Side-chain swaps in a minibinder against a DUF2325 domain-containing protein

The site on this DUF2325 domain-containing protein posed a mixed chemical problem. A binder had to cover leucine and isoleucine side chains along a helix and the adjoining loop, while accommodating the polar side chains and exposed backbone around them. The starting design, an 83-residue minibinder, met this surface with four strands and nearby loops. All structures and outcomes described here were predicted by computation, and none was tested in the laboratory.

Target sequence: MSVVIIGGNDRMISEYKQICKEYQCKAKVFTQMPGNLKGQIGNPDLLVLFTSTVSHKMINSALKEASKKNLSIARCHSASSTALKSILSDHFIVS

Starting binder sequence: MSERERKEKLAILFEEAIEEYEKKGRVTYVPLSEVGVLIQKYRGRAELWLVYEDGVKVFEEPNSKEVIEKAKEVLRRLKEELQ

Predicted structure:
């Protein structure tokens, strides 16, 4: 299982990855716009978007890729550990 | 971008997003400049996203039919405001 996280707090990257690992997921986390976001997103099982912390450029690039690749998109305003756990619990329990 | 210009672009995007989503039934994102419209189903619910340069607004509906009706309503209001 793989997850791409777009947004969030720079200081929480390690915690986001540890939370994903607890759900048996490998995570890529982009809190800042990389030079090749399109190439780095790949084909994850879930794209998580923390809307309060993302730039328009990041949102636009991520949504374009999700549409092109037919990816599942989960969104949350809060970028907290609790928000991420809720997203992962809901997604993997019911999918 | 001015408020009128934003509304004009959103009206175009809603028309395109509705048509595309009705044809494909899959996540649809249509961008133009600094605005965009996304329609998807996720975990049994349907979502309509209005993506602005300064934020995202999301409407949730029970299914694809309801979200398309919502999108058409927003489009109708945008066209009225532009006259």
């Amino acid at each position: 299982m793989s997850v791409v996280i777009i947004g969030g707090n720079d200081r929480m990257i390690s915690e986001y990855k540890q939370i994903c690992k607890e759900y048996q997921c490998k995570a890529k986390v982009f809190t800042q716009m990389p030079g090749n976001l399109k190439g780095q997103i790949g084909n994850p099982d879930l794209l998580v978007l923390f809307t309060s912390t993302v730039s328009h450029k990041m949102i636009n690039s991520a949504l374009k890729e999700a549409s092109k690749k037919n990816l599942s998109i989960a969104r949350c305003h809060s970028a907290s550990s609790t928000a991420l756990k809720s997203i992962l619990s809901d997604h993997f329990i019911v999918s | 971008m001015s408020e009128r210009e934003r509304k004009e672009k959103l009206a175009i995007l809603f028309e395109e997003a509705i048509e595309e989503y009705e044809k494909k039934g899959r996540v649809t994102y249509v961008p133009l400049s600094e605005v965009g419209v996304l329609i998807q189903k996720y975990r049994g619910r349907a979502e309509l996203w209005l993506v602005y340069e300064d934020g995202v607004k999301v409407f949730e509906e029970p299914n694809s039919k309801e979200v398309i009706e919502k999108a058409k309503e927003v489009l109708r209001r945008l066209k009225e405001e532009l006259q």

Every swap was made in the binder. Each design was built on and compared with the best one so far, called the parent.

(1) L13A+E20K+S33G changed two helix residues that had no stable contact with the target, and a loop serine that grazed target H56. The swaps raised predicted affinity, and this design became the parent. A13 and K20 still made no stable contact and G33 only grazed H56, so the contacts did not explain the gain.

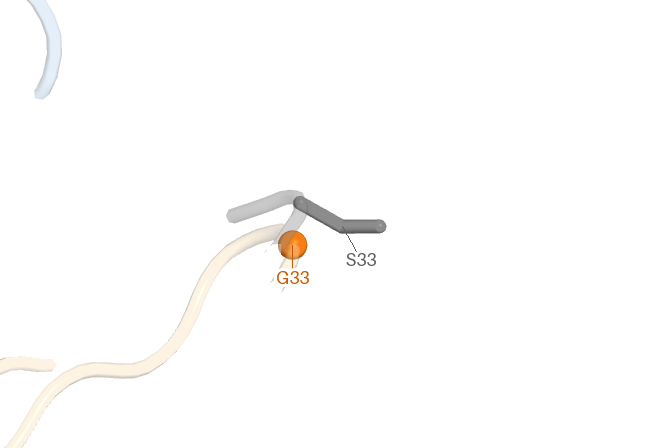
Binder swap S33G, with the old side chain gray and the new one orange; target residues, blue in close-ups, were too distant to draw. Each close-up shows one of several predicted models, with close polar atoms joined by dashes; the description keeps to bonds found in a majority of the models.

(2) E34S+E53S replaced two loop glutamates, each in marginal contact with target H56. The variant's affinity was estimated to be close to that of the parent, which was retained. Both serines remained at the fringe of H56, suggesting that neither negative charge contributed much.

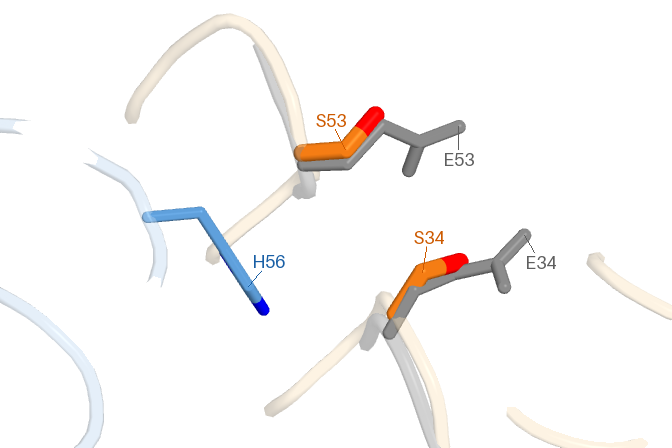
Binder swaps E34S+E53S beside target H56.

(3) E34D+Y42H shortened the glutamate near target H56 and replaced a second-strand tyrosine that lay against target L46, S72, I73 and A74 and hydrogen-bonded to H91. According to the prediction, the pair made the binder worse at holding the target. H42 hydrogen-bonded to target H91 and the I73 backbone, but packed only against A74 and H91. Reduced coverage by the smaller ring may have mattered, although the swaps were not separated.

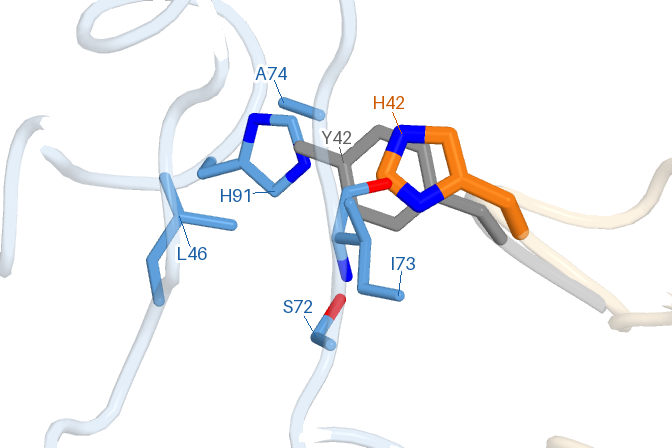
Binder swap Y42H with target L46, S72, I73, A74 and H91.

(4) E34S alone removed a loop carboxylate that brushed target H56. Introduced into the parent, it produced no net change in computed binding and was not kept. S34 was just as peripheral, again suggesting that this position needed no charge.

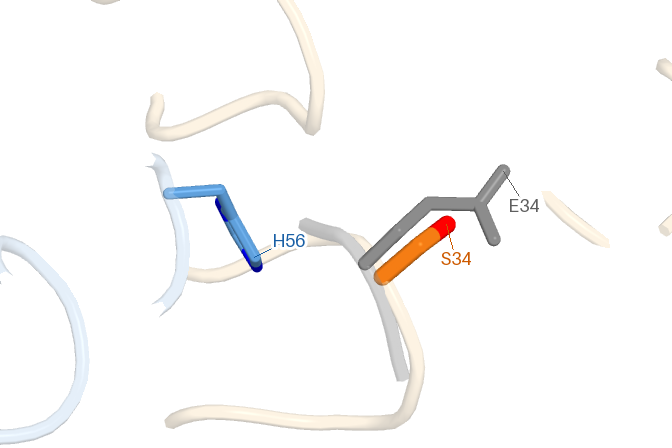
Binder swap E34S beside target H56.

(5) R26K+V27A+G33S restored the serine near target H56 and altered two loop residues resting on target N70. V27 had also packed against target S67 and made a backbone hydrogen bond to it. On the modelled evidence, the combination was a large loss for binding. The binder could not be placed reliably, so its new contacts were unknown. Loss of the valine's packing was one possible cause.

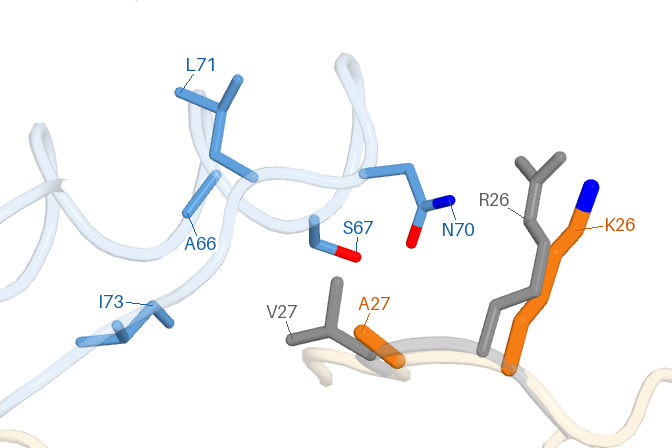
Binder swaps R26K+V27A, overlaid on the parent's pose, with target A66, S67, N70, L71 and I73.

(6) E61A removed a fourth-strand glutamate that had no persistent target contact. The swap sharply lowered predicted affinity. No dependable binding pose emerged, and the contacts offered no explanation. E61 may have supported the binder's own fold, since alanine is a relatively poor strand former.

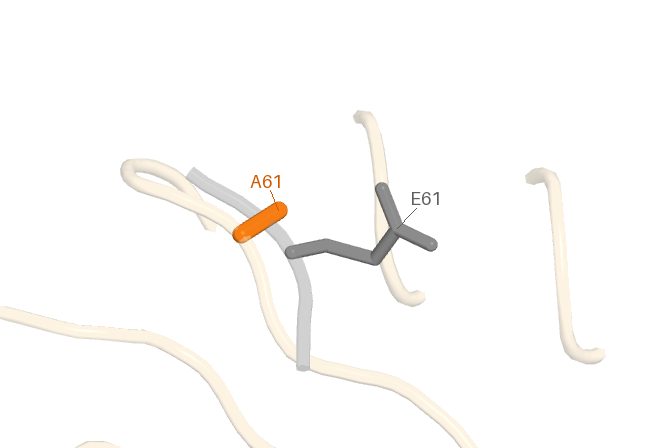
Binder swap E61A, overlaid on the parent's pose, with no target residue near enough to draw.

(7) L38A+V51I trimmed a second-strand leucine that lay on target L63 and enlarged a third-strand valine that skimmed target H56, I59 and L63. Affinity was estimated to be far below the parent's. A38 still touched L63, and I51 packed against I59 and L63. Binder K41 and E47 gained polar contacts, while V27 lost its packing on target N70. The added contacts may not have compensated for the nonpolar volume removed at position 38.

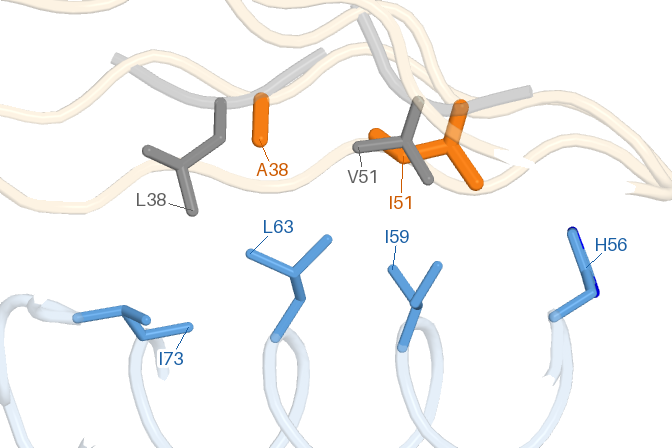
Binder swaps L38A+V51I with target H56, I59, L63 and I73.

(8) P31Y+E53A replaced a first-strand proline that rested against target K64 and a glutamate at the edge of target H56. According to the prediction, the binder became much worse at holding the target. Its position was too uncertain to assign contacts. Exchanging a compact, rigid proline for a bulky ring may have disturbed the strand, though neither swap was isolated.

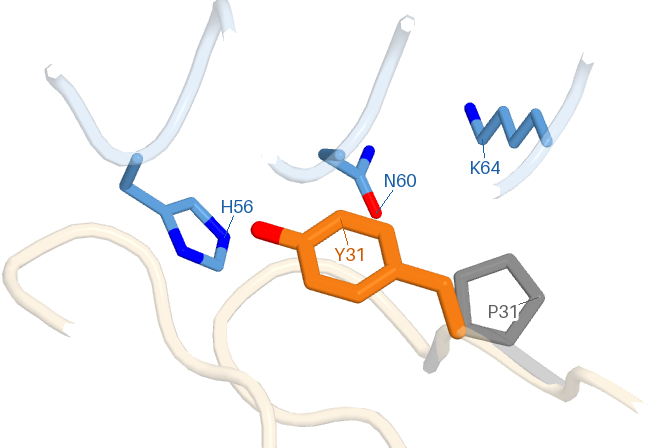
Binder swap P31Y, overlaid on the parent's pose, with target H56, N60 and K64.

(9) Y29D+Q40M+R43W changed three interface residues. Y29 had lain across target N60, L63 and K64, hydrogen-bonding to N60 and, through backbone, to S67. Q40 had bonded to the target I73 backbone, and R43 to that of D90 while touching H91. Introduced into the parent, the swaps produced a large loss in computed binding. No reliable pose remained. Aspartate could hardly have replaced the tyrosine's broad nonpolar face, but the loss could not be assigned to one swap.

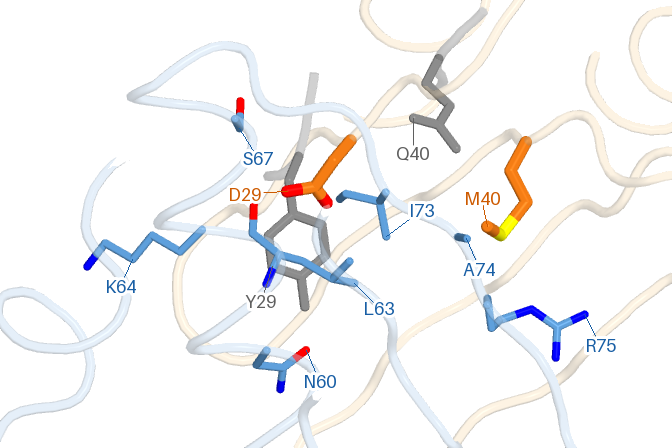
Binder swaps Y29D+Q40M with target N60, L63, K64, S67, I73, A74 and R75.

(10) E34V+Q40M+E53D altered both glutamates bordering target H56 and the glutamine bonded to the target I73 backbone. In the model, this was neutral for binding, and the parent stood. M40 packed against I73, while V34 and D53 stayed peripheral. Binder V27 gained a backbone hydrogen bond to target N70, and E47 a salt bridge to target R75. The new contacts may have offset the lost hydrogen bond.

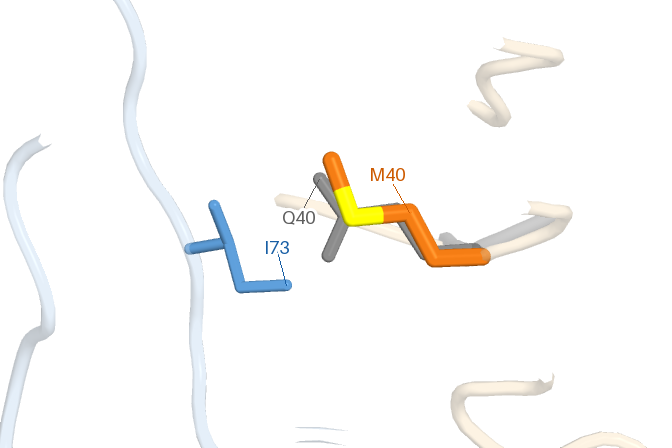
Binder swap Q40M beside target I73.

(11) P31Y+Q40L+Y42L replaced the proline on target K64, the glutamine bonded to target I73, and the tyrosine spanning target L46, S72 to A74, and H91. The swaps greatly lowered predicted affinity. Y31 hydrogen-bonded to target H56 and lay against N60 and K64, but both leucines scarcely reached I73, and binder R43 lost its packing on target D90. Poorer contact along the second strand plausibly contributed.

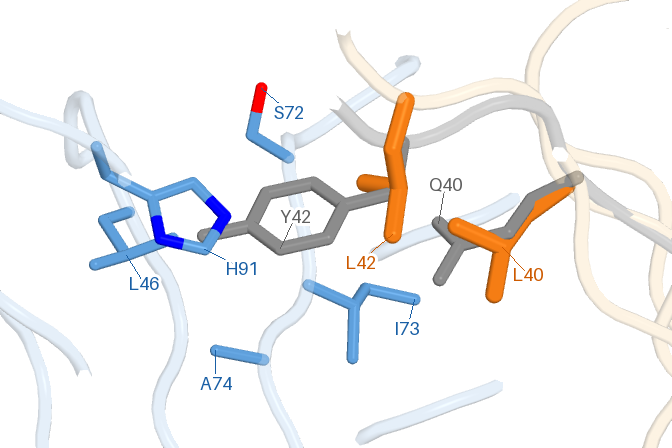
Binder swaps Q40L+Y42L with target L46, S72, I73, A74 and H91.

(12) R26Y put an aromatic ring in place of the loop arginine that leaned on target N70. The variant's affinity was estimated to be lower than the parent's. Y26 made only glancing contact with N70, suggesting that a long, flexible side chain followed this polar edge better than a rigid ring.

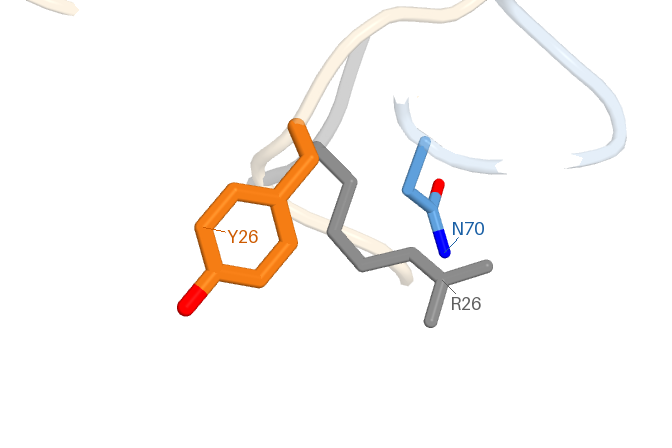
Binder swap R26Y beside target N70.

(13) V27P+Y52F+K57E changed the valine on target S67 and N70, a tyrosine with a backbone hydrogen bond to target H56, and a lysine without stable contact. The prediction had the binder holding the target less well. F52 kept its backbone bond, and E57 made no lasting contact. P27 retained the bond to S67 but lost the valine's packing, a possible cause that this design did not isolate.

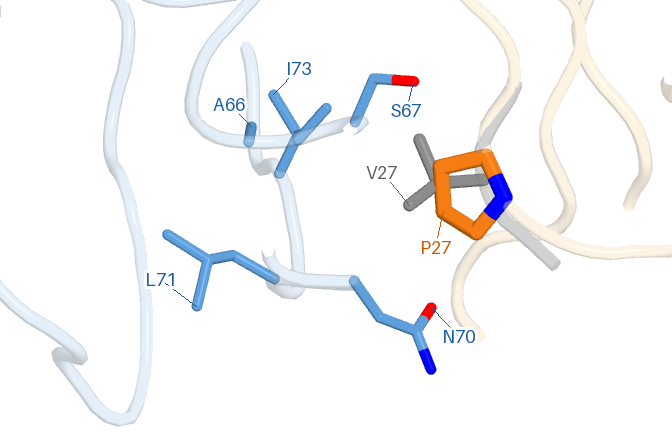
Binder swap V27P with target A66, S67, N70, L71 and I73.

(14) V27H placed a larger, polar ring where valine had met target S67 and N70. Introduced into the parent, it produced a large loss in modelled binding. H27 touched target A66, S67 and I73 and hydrogen-bonded to the S67 backbone, but binder Y29 and L38 lost their packing on target N60 and L63, respectively. The ring probably gained its contacts by displacing its neighbours.

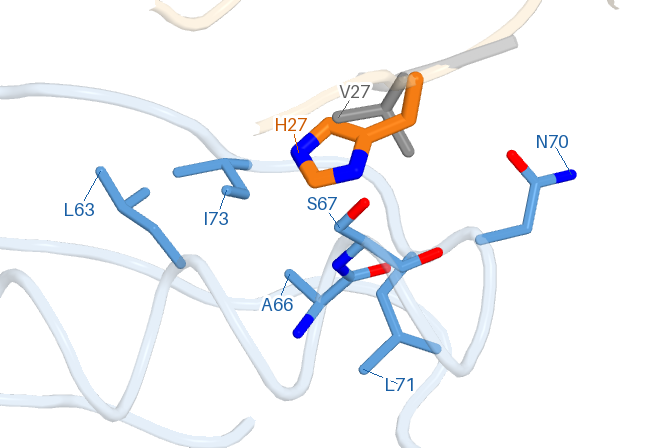
Binder swap V27H with target L63, A66, S67, N70, L71 and I73.

(15) L38F+E53S enlarged the leucine on target L63 and removed a charge at the margin of target H56. On the computed evidence, the pair was a gain for binding, and the design became the parent. F38 spanned target L63 and I73, while S53 stayed marginal. Binder V27 added packing on target A66, and V27 and K41 gained backbone hydrogen bonds to target N70 and S72, although Y42 left target L46. Because E53S had appeared neutral across designs 2 and 4, fuller coverage of the nonpolar patch by phenylalanine was the likelier cause.

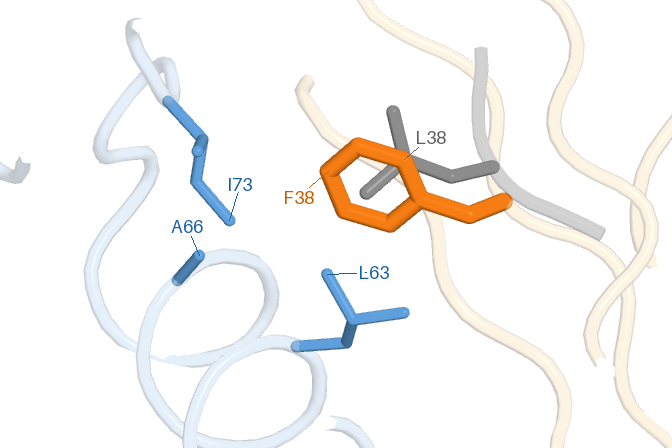
Binder swap L38F with target L63, A66 and I73.

(16) V27P+F38L replaced the valine now seated against target A66, S67 and N70 and reverted the phenylalanine covering target L63 and I73. The swaps lowered predicted affinity steeply. P27 kept only the backbone bond to S67, and L38 packed only on I73. Binder K41 lost its bond to target S72, and V56 its contact with target I59. Reduced packing at both positions may have loosened the wider interface.

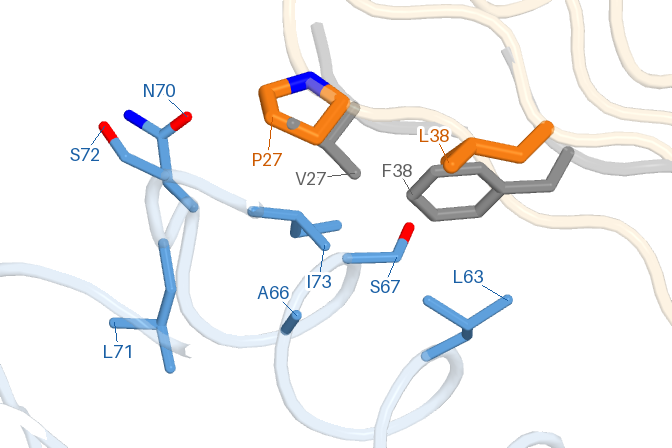
Binder swaps V27P+F38L with target L63, A66, S67, N70, L71, S72 and I73.

(17) E47Q neutralized a third-strand glutamate that formed a salt bridge with target R75 in the parent. Affinity was estimated to be higher, and this design became the parent. Q47 had no stable target contact, and binder E60 also lost its bridge to R75. Binder Y42, however, gained packing on target I73 and H91 and a hydrogen bond to H91. Exposed salt bridges often contribute little because water competes for the charges, so a better-seated tyrosine may have been worth more.

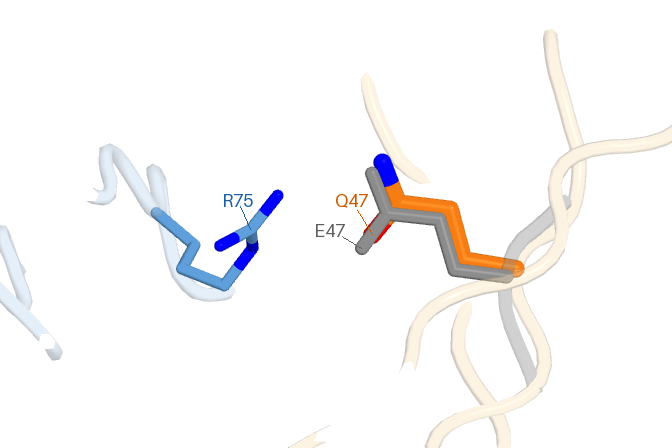
Binder swap E47Q beside target R75.

(18) V27F put a large aromatic group in place of the valine against target A66, S67 and N70. According to the prediction, it made the binder far worse at holding the target. F27 packed against target N70, L71 and S72, while binder R26 lost its contact with N70 and K41 its bond to S72. As with histidine, the ring seemed too bulky for this position.

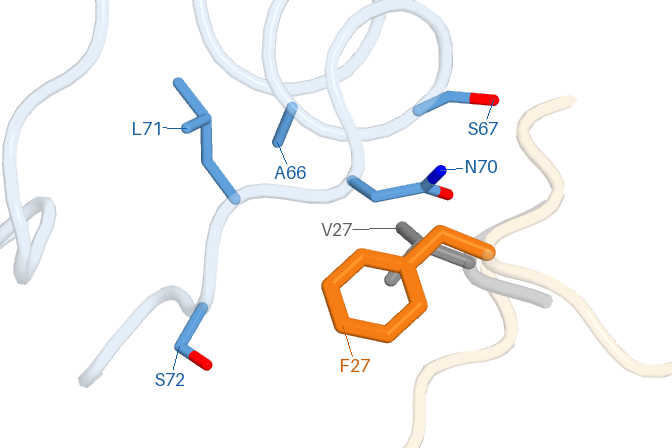
Binder swap V27F with target A66, S67, N70, L71 and S72.

(19) V27A+Y42V shrank the same valine and the tyrosine that covered target I73, A74 and H91. Introduced into the parent, the pair produced a loss in predicted binding. A27 kept the backbone bonds to target S67 and N70 without the packing, and V42 hardly reached target S72 and H91. Binder K41 and R43 lost hydrogen bonds, though some contacts formed elsewhere. Both new side chains were probably too short, but their shares of the loss were unresolved.

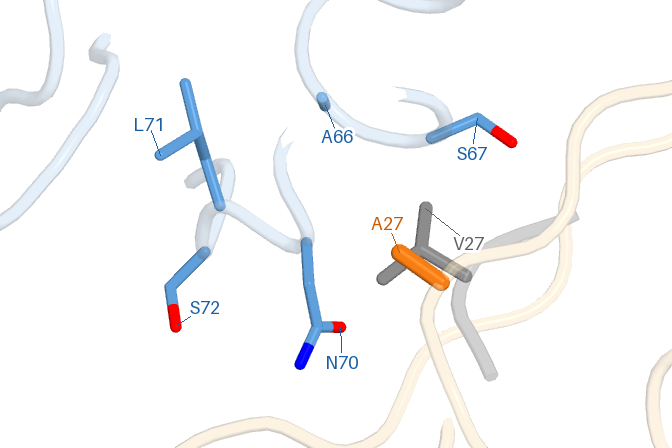
Binder swap V27A with target A66, S67, N70, L71 and S72.

Design 17 was the best overall, carrying L13A+E20K+S33G+L38F+E47Q+E53S. Its interface was modelled with confidence, and it was predicted to bind far better than the starting design.

Final binder sequence: MSERERKEKLAIAFEEAIEKYEKKGRVTYVPLGEVGVFIQKYRGRAQLWLVYSDGVKVFEEPNSKEVIEKAKEVLRRLKEELQ

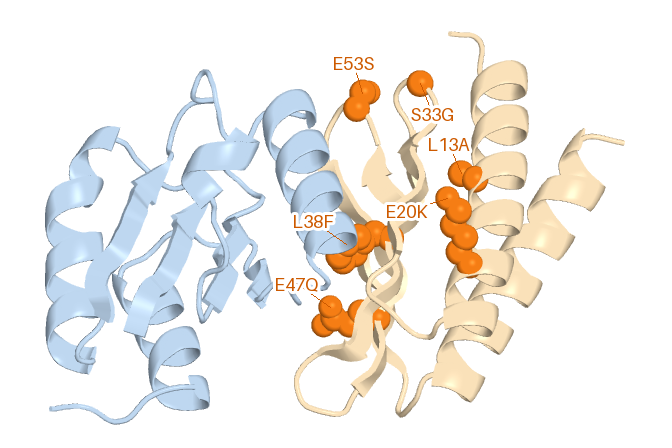
The final complex, with the target pale blue, the binder pale orange and the side chains that differ from the start shown as orange spheres.

The predictions favored close nonpolar packing over target L63 and I73, bordered by backbone hydrogen bonds to target S67, N70 and S72. On the binder, the best combination had phenylalanine at position 38, a compact, branched valine at 27, and tyrosine at 42, which both packed and hydrogen-bonded to target H91. Arginine was preferred to tyrosine at 26. Binder Y29, P31, Q40 and R43 also carried the interface but were changed only in combinations, one of which tolerated methionine at 40. Binder W49, V56 and V58 supplied further packing and were never varied.

The predictions argued against rings at binder position 27, and every design with alanine or proline there, or with a smaller residue at 38 or 42, also fared worse. They disfavored alanine at 61 despite its lack of target contact. Negative charge was dispensable at binder positions 34 and 53, and the salt bridges to target R75 appeared less valuable than a close fit along the binder's second strand.